The starting design was a 64-residue helical minibinder, set against a carboxypeptidase regulatory-like domain-containing protein from Planctomycetota.

Target sequence: MGHSRRAIAFLCLSGVLLSGCGGDPLGRHAISGTVTLDGAPVENGTISFQPVDQGTTSSGTAFTGGTYSLSQENGLPVGKYLVTINAPKPGTGGTPSPDALPGDPLPPPQELIPPEWNVKSDQTIEVKEGGPFEFNFEIVTKRR

Starting binder sequence: SPFDYKRFAYFMYDYFKENFGDKDIMELAEKYMKKGDYEKLYEELKDILGENEIEYLKSLFLSQ

A model of the two together, with the target as the first chain:
């Protein structure tokens, strides 16, 4: 009786040790947070995460209402990521000027987010094993 | 059909002009556009902006 129960307990311990990766095999974490511009939620935007180091994957999402979410299957492994955030100004772009000729390209939209968060971004996050997995971005325009 | 590097180059030039007025990027774009090297300009912009940002701008271009 004791040998059989000890053998079962050993197998359970071995199973528990092997099941220490009961999450995603790629080690991806769901990521979420808020995006504000000068204290207001960014109503429509795009956020992306590009790995700084080799051996990880990029991800991103469009978002509404100043809140973004990446599910585990689109999430980020442990690592450092360059963050880019874009938000086109509503009602801009895609409308030809009165002087436009047939075949002219449509005007691009205006970008609400300062270049330090997109075309010139050096903004980074680090995803760590124990978290946090919520990353909030408070974007402030510079006065001049 | 293949990606229209020429139209994308003109879209990107207007985008930088309207949003940032970045002299260094605009001079770079003018240099390549004068030579007709639109695909090489795309690769240079990808190196400067990073893959995720160039893909975002490409998606804006294709949505027109």
């Amino acid at each position: 009786m004791g040998h059989s129960r000890r053998a079962i307990a050993f197998l359970c311990l071995s199973g528990v040790l092997l099941s220490g990766c009961g999450g995603d095999p790629l080690g991806r974490h769901a990521i979420s947070g808020t995006v504000t511009l000068d204290g207001a939620p960014v109503e429509n935007g795009t956020i992306s995460f590009q790995p700084v180091d080799q051996g990880t994957t990029s991800s991103g999402t469009a978002f509404t209402g100043g809140t973004y979410s990446l599910s585990q299957e689109n999430g980020l492994p442990v690592g450092k990521y360059l963050v880019t955030i874009n938000a086109p100004k509503p009602g801009t772009g895609g409308t030809p000027s009165p002087d436009a000729l047939p075949g002219d390209p449509l005007p691009p939209p205006q970008e609400l987010i300062p270049p330090e968060w997109n075309v010139k971004s050096d903004q980074t996050i680090e995803v760590k094993e124990g978290g946090p997995f919520e990353f909030n971005f408070e974007i402030v325009t510079k006065r001049r | 059909s293949p990606f229209d590097y020429k139209r994308f180059a003109y879209f990107m030039y207007d985008y930088f002009k309207e949003n940032f007025g970045d002299k260094d990027i605009m001079e770079l774009a003018e240099k390549y556009m004068k030579k007709g090297d639109y695909e090489k300009l795309y690769e240079e912009l990808k190196d400067i902006l990073g893959e995720n940002e160039i893909e975002y701008l490409k998606s804006l271009f294709l949505s027109q």

The binder's first helix lay along a proline-rich target loop. Its F11, D14 and Y15 touched target P108, while its N19 hydrogen-bonded to the backbone of target P109 and E111. Binder F16, F20 and L49 gathered around target V119, and binder D22 formed a salt bridge with target K120. The fourth helix met the target's strands, where binder N52 and E53 hydrogen-bonded to the F49 backbone and N86, respectively.

All structures here were computed rather than measured, so every effect on binding is a prediction.

## Variant 1: E53A and Q64T

With E53A and Q64T, predicted affinity decreased sharply. Alanine cannot reproduce E53's hydrogen bond to target N86, and threonine is shorter than Q64, which had bonded to the backbone of target L106. The variant could not be placed reliably, and either loss might have mattered.

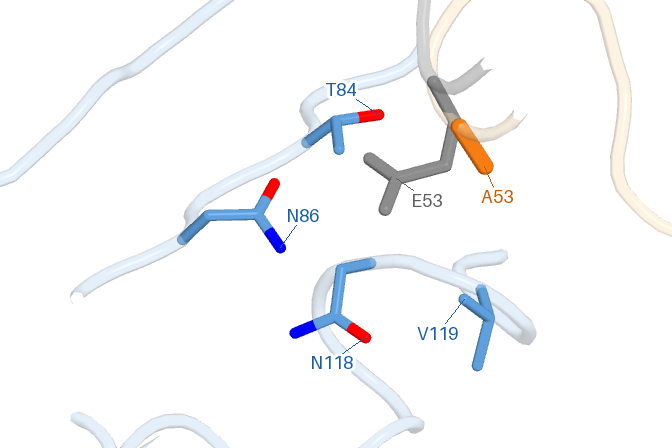
E53A near target T84, N86, N118 and V119, with the old side chain gray, the new one orange and target residues blue. Here and below, any dashes link polar atoms that lie close in one sampled model; the text follows the consensus of the predictions, so the two can differ.

## Variant 2: E18Y and D47N

E18Y and D47N together were predicted to bind more tightly, and this became the working design. Neither position, in the first and third helices, touched the target consistently before or after, and binder Q64 lost its bond to target L106. The contacts did not explain the gain, though both mutations removed negative charge.

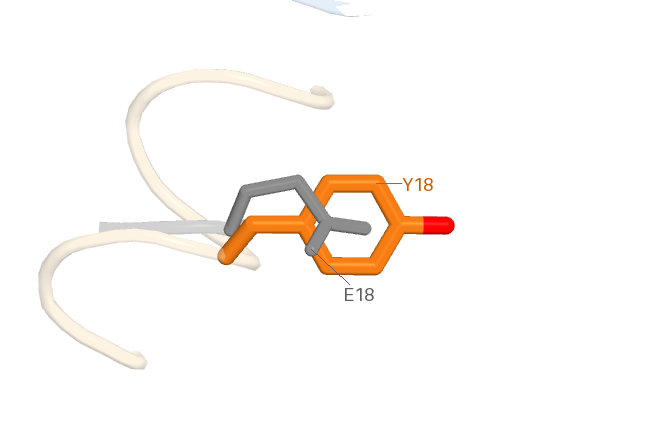
E18Y, with no target residue close enough to draw.

## Variant 3: D14N and E53F

Combining D14N with E53F made the modelled interaction much weaker, with no dependable placement. Asparagine kept the size of D14, which had touched target P108, whereas phenylalanine could not hydrogen-bond to target N86. The second was the more drastic chemical change, but neither was tested alone.

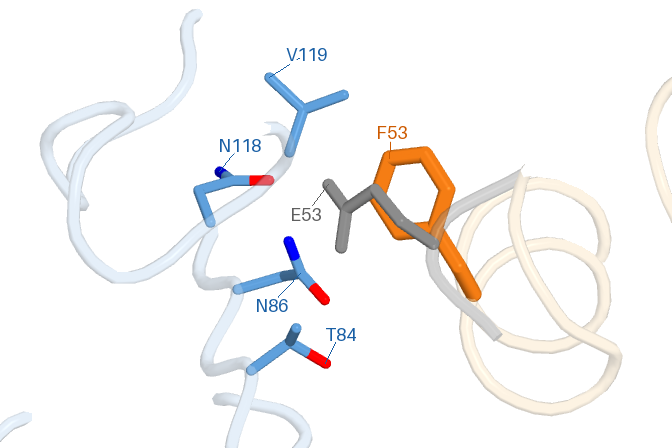
E53F beside target T84, N86, N118 and V119.

## Variant 4: R7M and Y56W

The variant carrying R7M and Y56W was predicted to bind more weakly. Tryptophan kept Y56's contacts with target T46 and N86, added a hydrogen bond to T46 and reached target P88. Methionine lost R7's glancing contact with target residues 103–105. Extra contacts at position 56 therefore did not guarantee a better design.

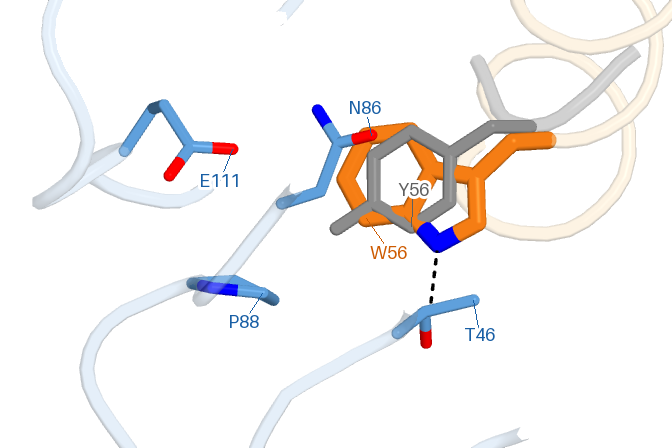
Y56W among target T46, N86, P88 and E111.

## Variant 5: F11I and E53L

F11I with E53L was predicted to be very harmful. In the working design, F11 lay against target P108 and P109, and aromatic faces generally suit proline rings. Isoleucine removed that face, while leucine removed the carboxylate that had bonded to target N86. The new contacts were too uncertain to read.

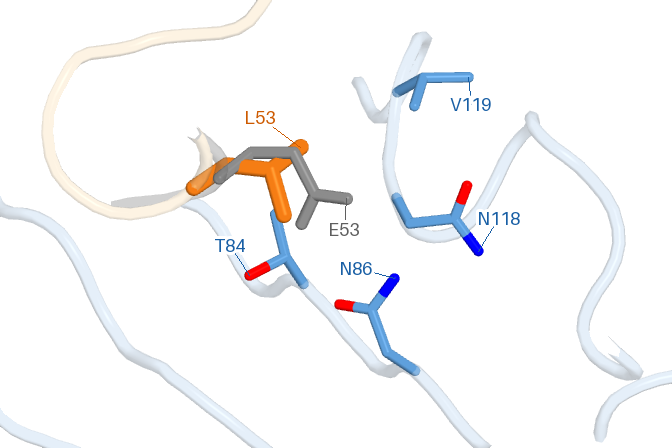
E53L, overlaid on the earlier pose, near target T84, N86, N118 and V119.

## Variant 6: Y56L and Q64Y

After Y56L and Q64Y, predicted affinity fell steeply. The binder shifted: position 56 left target T46 and N86 for A62, F63 and T64, while position 64 left target L106 for P88, P109 and a backbone bond with G91. Binder F11 and D14 lost target P108, so the new contacts may have cost the first helix part of its seat.

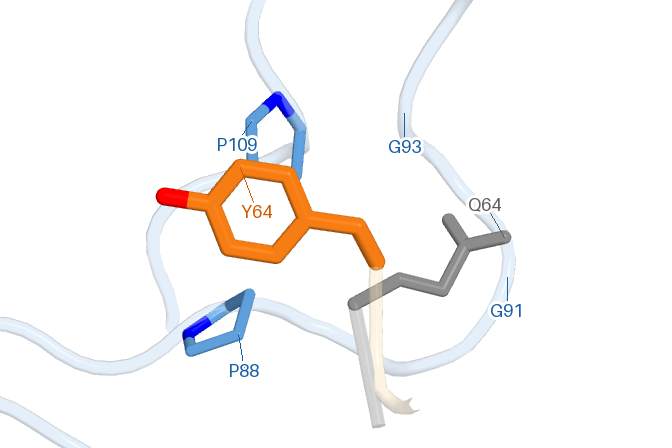
Q64Y near target P88, G91, G93 and P109, with the old binder overlaid on the new pose.

## Variant 7: Y15R and L49T

Y15R and L49T gave a far weaker modelled interaction and no trustworthy arrangement. Y15 had rested on target P108, and L49, in the third helix, on target V119. Charged arginine and small, polar threonine plausibly suited those nonpolar partners less well.

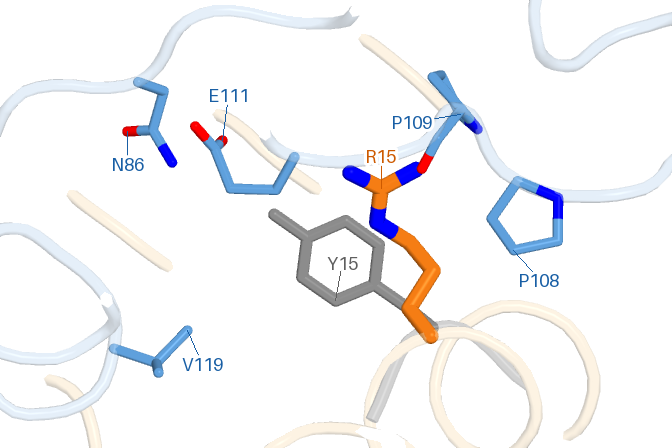
Y15R, overlaid on the earlier pose, near target N86, P108, P109, E111 and V119.

## Variant 8: D14N and F20Y

Predicted affinity increased with D14N and F20Y, and both were carried into the working design. Position 14 still touched target P108, though binder F11 no longer did. Tyrosine 20 kept target P115 and V119, gave up E111 and gained a hydrogen bond to N118. Adding a hydroxyl while keeping the ring may have helped, although the credit could not be divided. D14N's presence here also pointed to E53F as the likelier problem in variant 3.

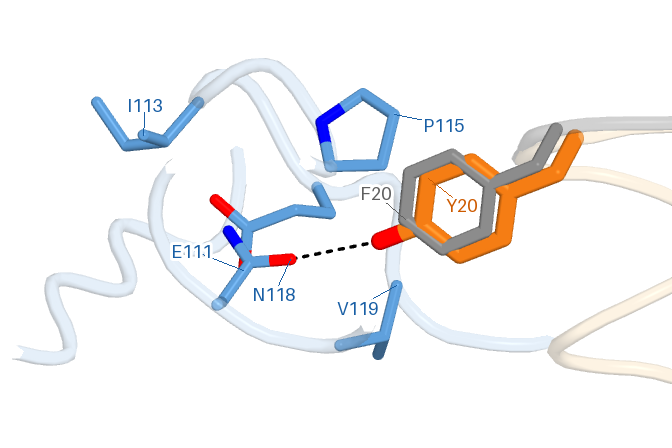
F20Y beside target E111, I113, P115, N118 and V119.

## Variant 9: F16K and Y20W

Introducing F16K and Y20W greatly weakened the modelled interaction, leaving the binder's position unresolved. Both original rings had touched target V119. Lysine brought a charge to that nonpolar patch, and bulkier tryptophan lacked the hydroxyl available for bonding to target N118.

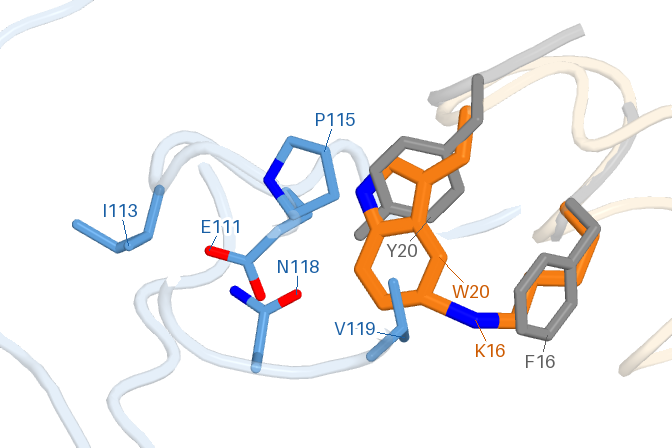
Y20W and F16K, overlaid on the earlier pose, near target E111, I113, P115, N118 and V119.

## Variant 10: M33I and E53F

The M33I and E53F variant was predicted to bind much more weakly. Position 33, in the second helix, had no persistent target contact in either form. F53 touched target N86 and V119 but made no hydrogen bond. Binder D22 also lost its salt bridge and binder L49 lost target V119, suggesting that the ring disturbed neighbouring contacts.

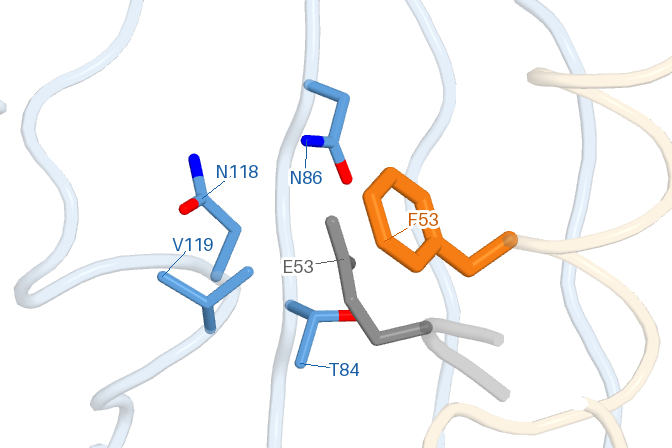
E53F against target T84, N86, N118 and V119.

## Variant 11: K31E and E53F

Pairing K31E with E53F lowered predicted affinity severely. Position 31 remained off the interface, and F53 retained only target N86, without the hydrogen bond. The salt bridge disappeared, and binder F16 and L49 both lost target V119. Similar losses with different partner mutations implicated E53F.

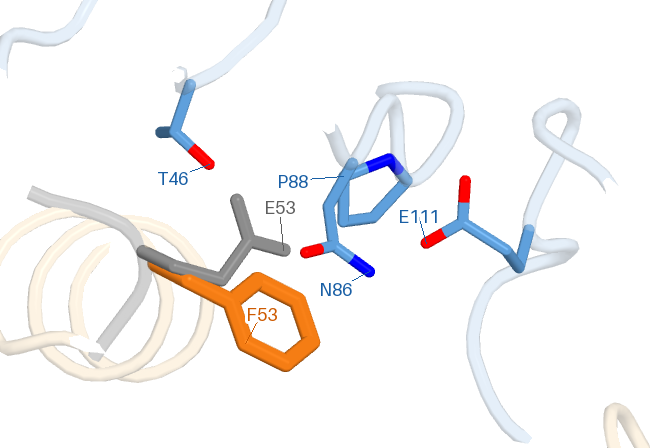
E53F near target T46, N86, P88 and E111, with the old binder overlaid on the new pose.

## Variant 12: F16A and E51S

F16A plus E51S was predicted to be strongly harmful. Serine made a backbone hydrogen bond to target Q50, which E51 had only grazed, but alanine lost F16's contact with target V119. Binder N52 also lost its bond to target S48. As in variant 9, removing the large hydrophobic side chain at position 16 was a plausible cause.

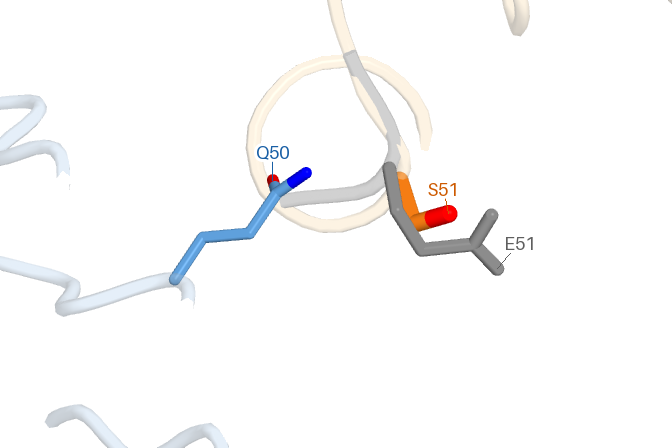
E51S beside target Q50.

## Variant 13: F11M and Y18F

With F11M and Y18F, the modelled interaction became far weaker. Y18 touched target P108 in the current working design, and phenylalanine kept that contact and added target Q110. Flexible methionine lost F11's hold on target P109, which may have outweighed the addition.

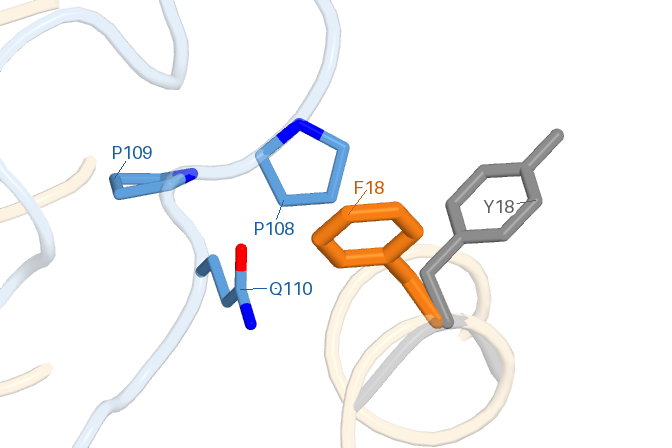
Y18F beside target P108, P109 and Q110.

## Variant 14: F11M and E53T

A large drop in predicted affinity followed F11M and E53T. Methionine again missed target P109. Threonine, polar but short, only brushed target T84, N118 and V119 and made no bond to N86. Binder N52 lost its bonds to target F49 and Q50, so both helices appeared less well anchored.

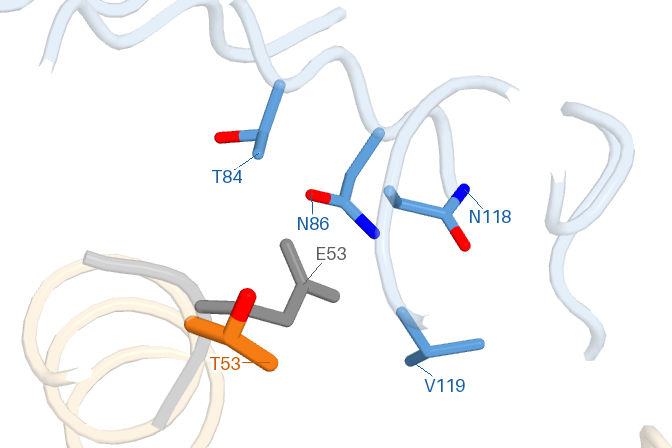
E53T near target T84, N86, N118 and V119.

## Variant 15: N14H and G50A

N14H with G50A was predicted to bind more weakly. Histidine preserved the contact with target P108. Alanine, in the loop before the fourth helix, grazed target L82 and T84 as well as Q50, while binder N52 lost its bond to the target F49 backbone. Replacing a flexible glycine may have displaced the start of that helix.

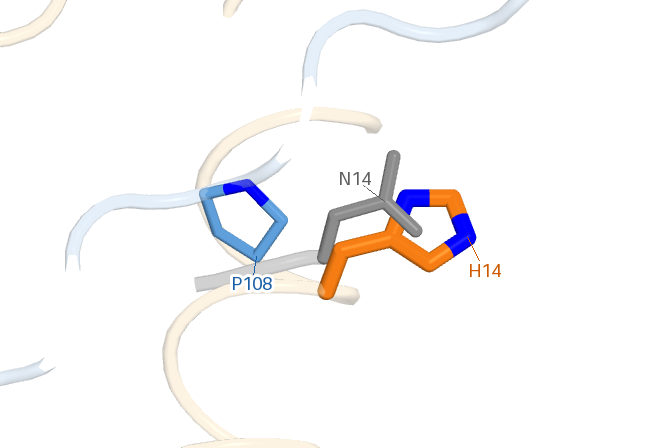
N14H beside target P108.

## Variant 16: E53G and Y56F

For E53G and Y56F, predicted affinity decreased greatly. Glycine lost the bond to target N86 and only skimmed V119. The binder shifted, and position 56 traded target T46 for N118 and V119 while keeping N86, perhaps filling the vacated space. Binder Y20 lost its bond to target N118, and binder F11 lost target P109.

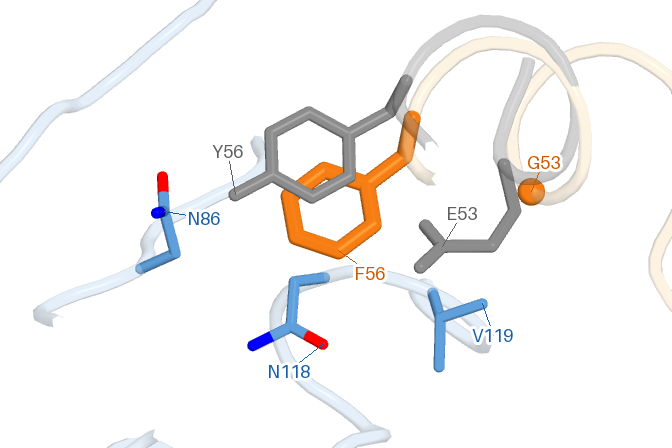
Y56F and E53G near target N86, N118 and V119, with the old binder overlaid on the new pose.

## What the target wants

The best design was variant 8, carrying D14N, E18Y, F20Y and D47N. It had a confidently modelled interface and was predicted to bind much more tightly than the start.

Final binder sequence: SPFDYKRFAYFMYNYFKYNYGDKDIMELAEKYMKKGDYEKLYEELKNILGENEIEYLKSLFLSQ

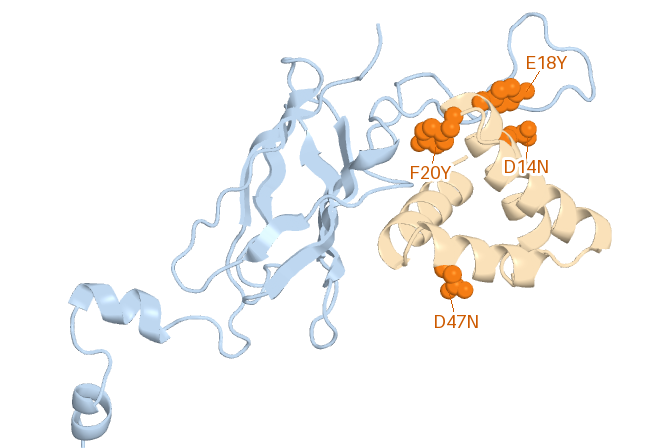
The final complex, with the target pale blue, the binder pale orange and side chains differing from the start as orange spheres.

Because mutations came in pairs, single-position preferences remained inferences. The predictions favored aromatic rings at binder positions 11, 15 and 18 against target P108 and P109, with asparagine at 14 alongside. Around target V119, they favored hydrophobic F16 and L49, together with Y20, which also bonded to target N118.

Among polar contacts, the clearest preference was for glutamate at binder position 53, long enough to hydrogen-bond to target N86. Every variant replacing it fared far worse in the models. Binder Y56 beside target T46 and N86 was also best retained. Binder N19 and N52, which bonded to target backbone, and D22, paired with target K120, supported the interface but were never mutated.

The predictions argued against small or hydrophobic replacements at binder position 53, removing the ring at 11, and putting small or charged side chains in place of those covering target P108 and V119. They also cautioned against gaining new contacts at the expense of the existing pose.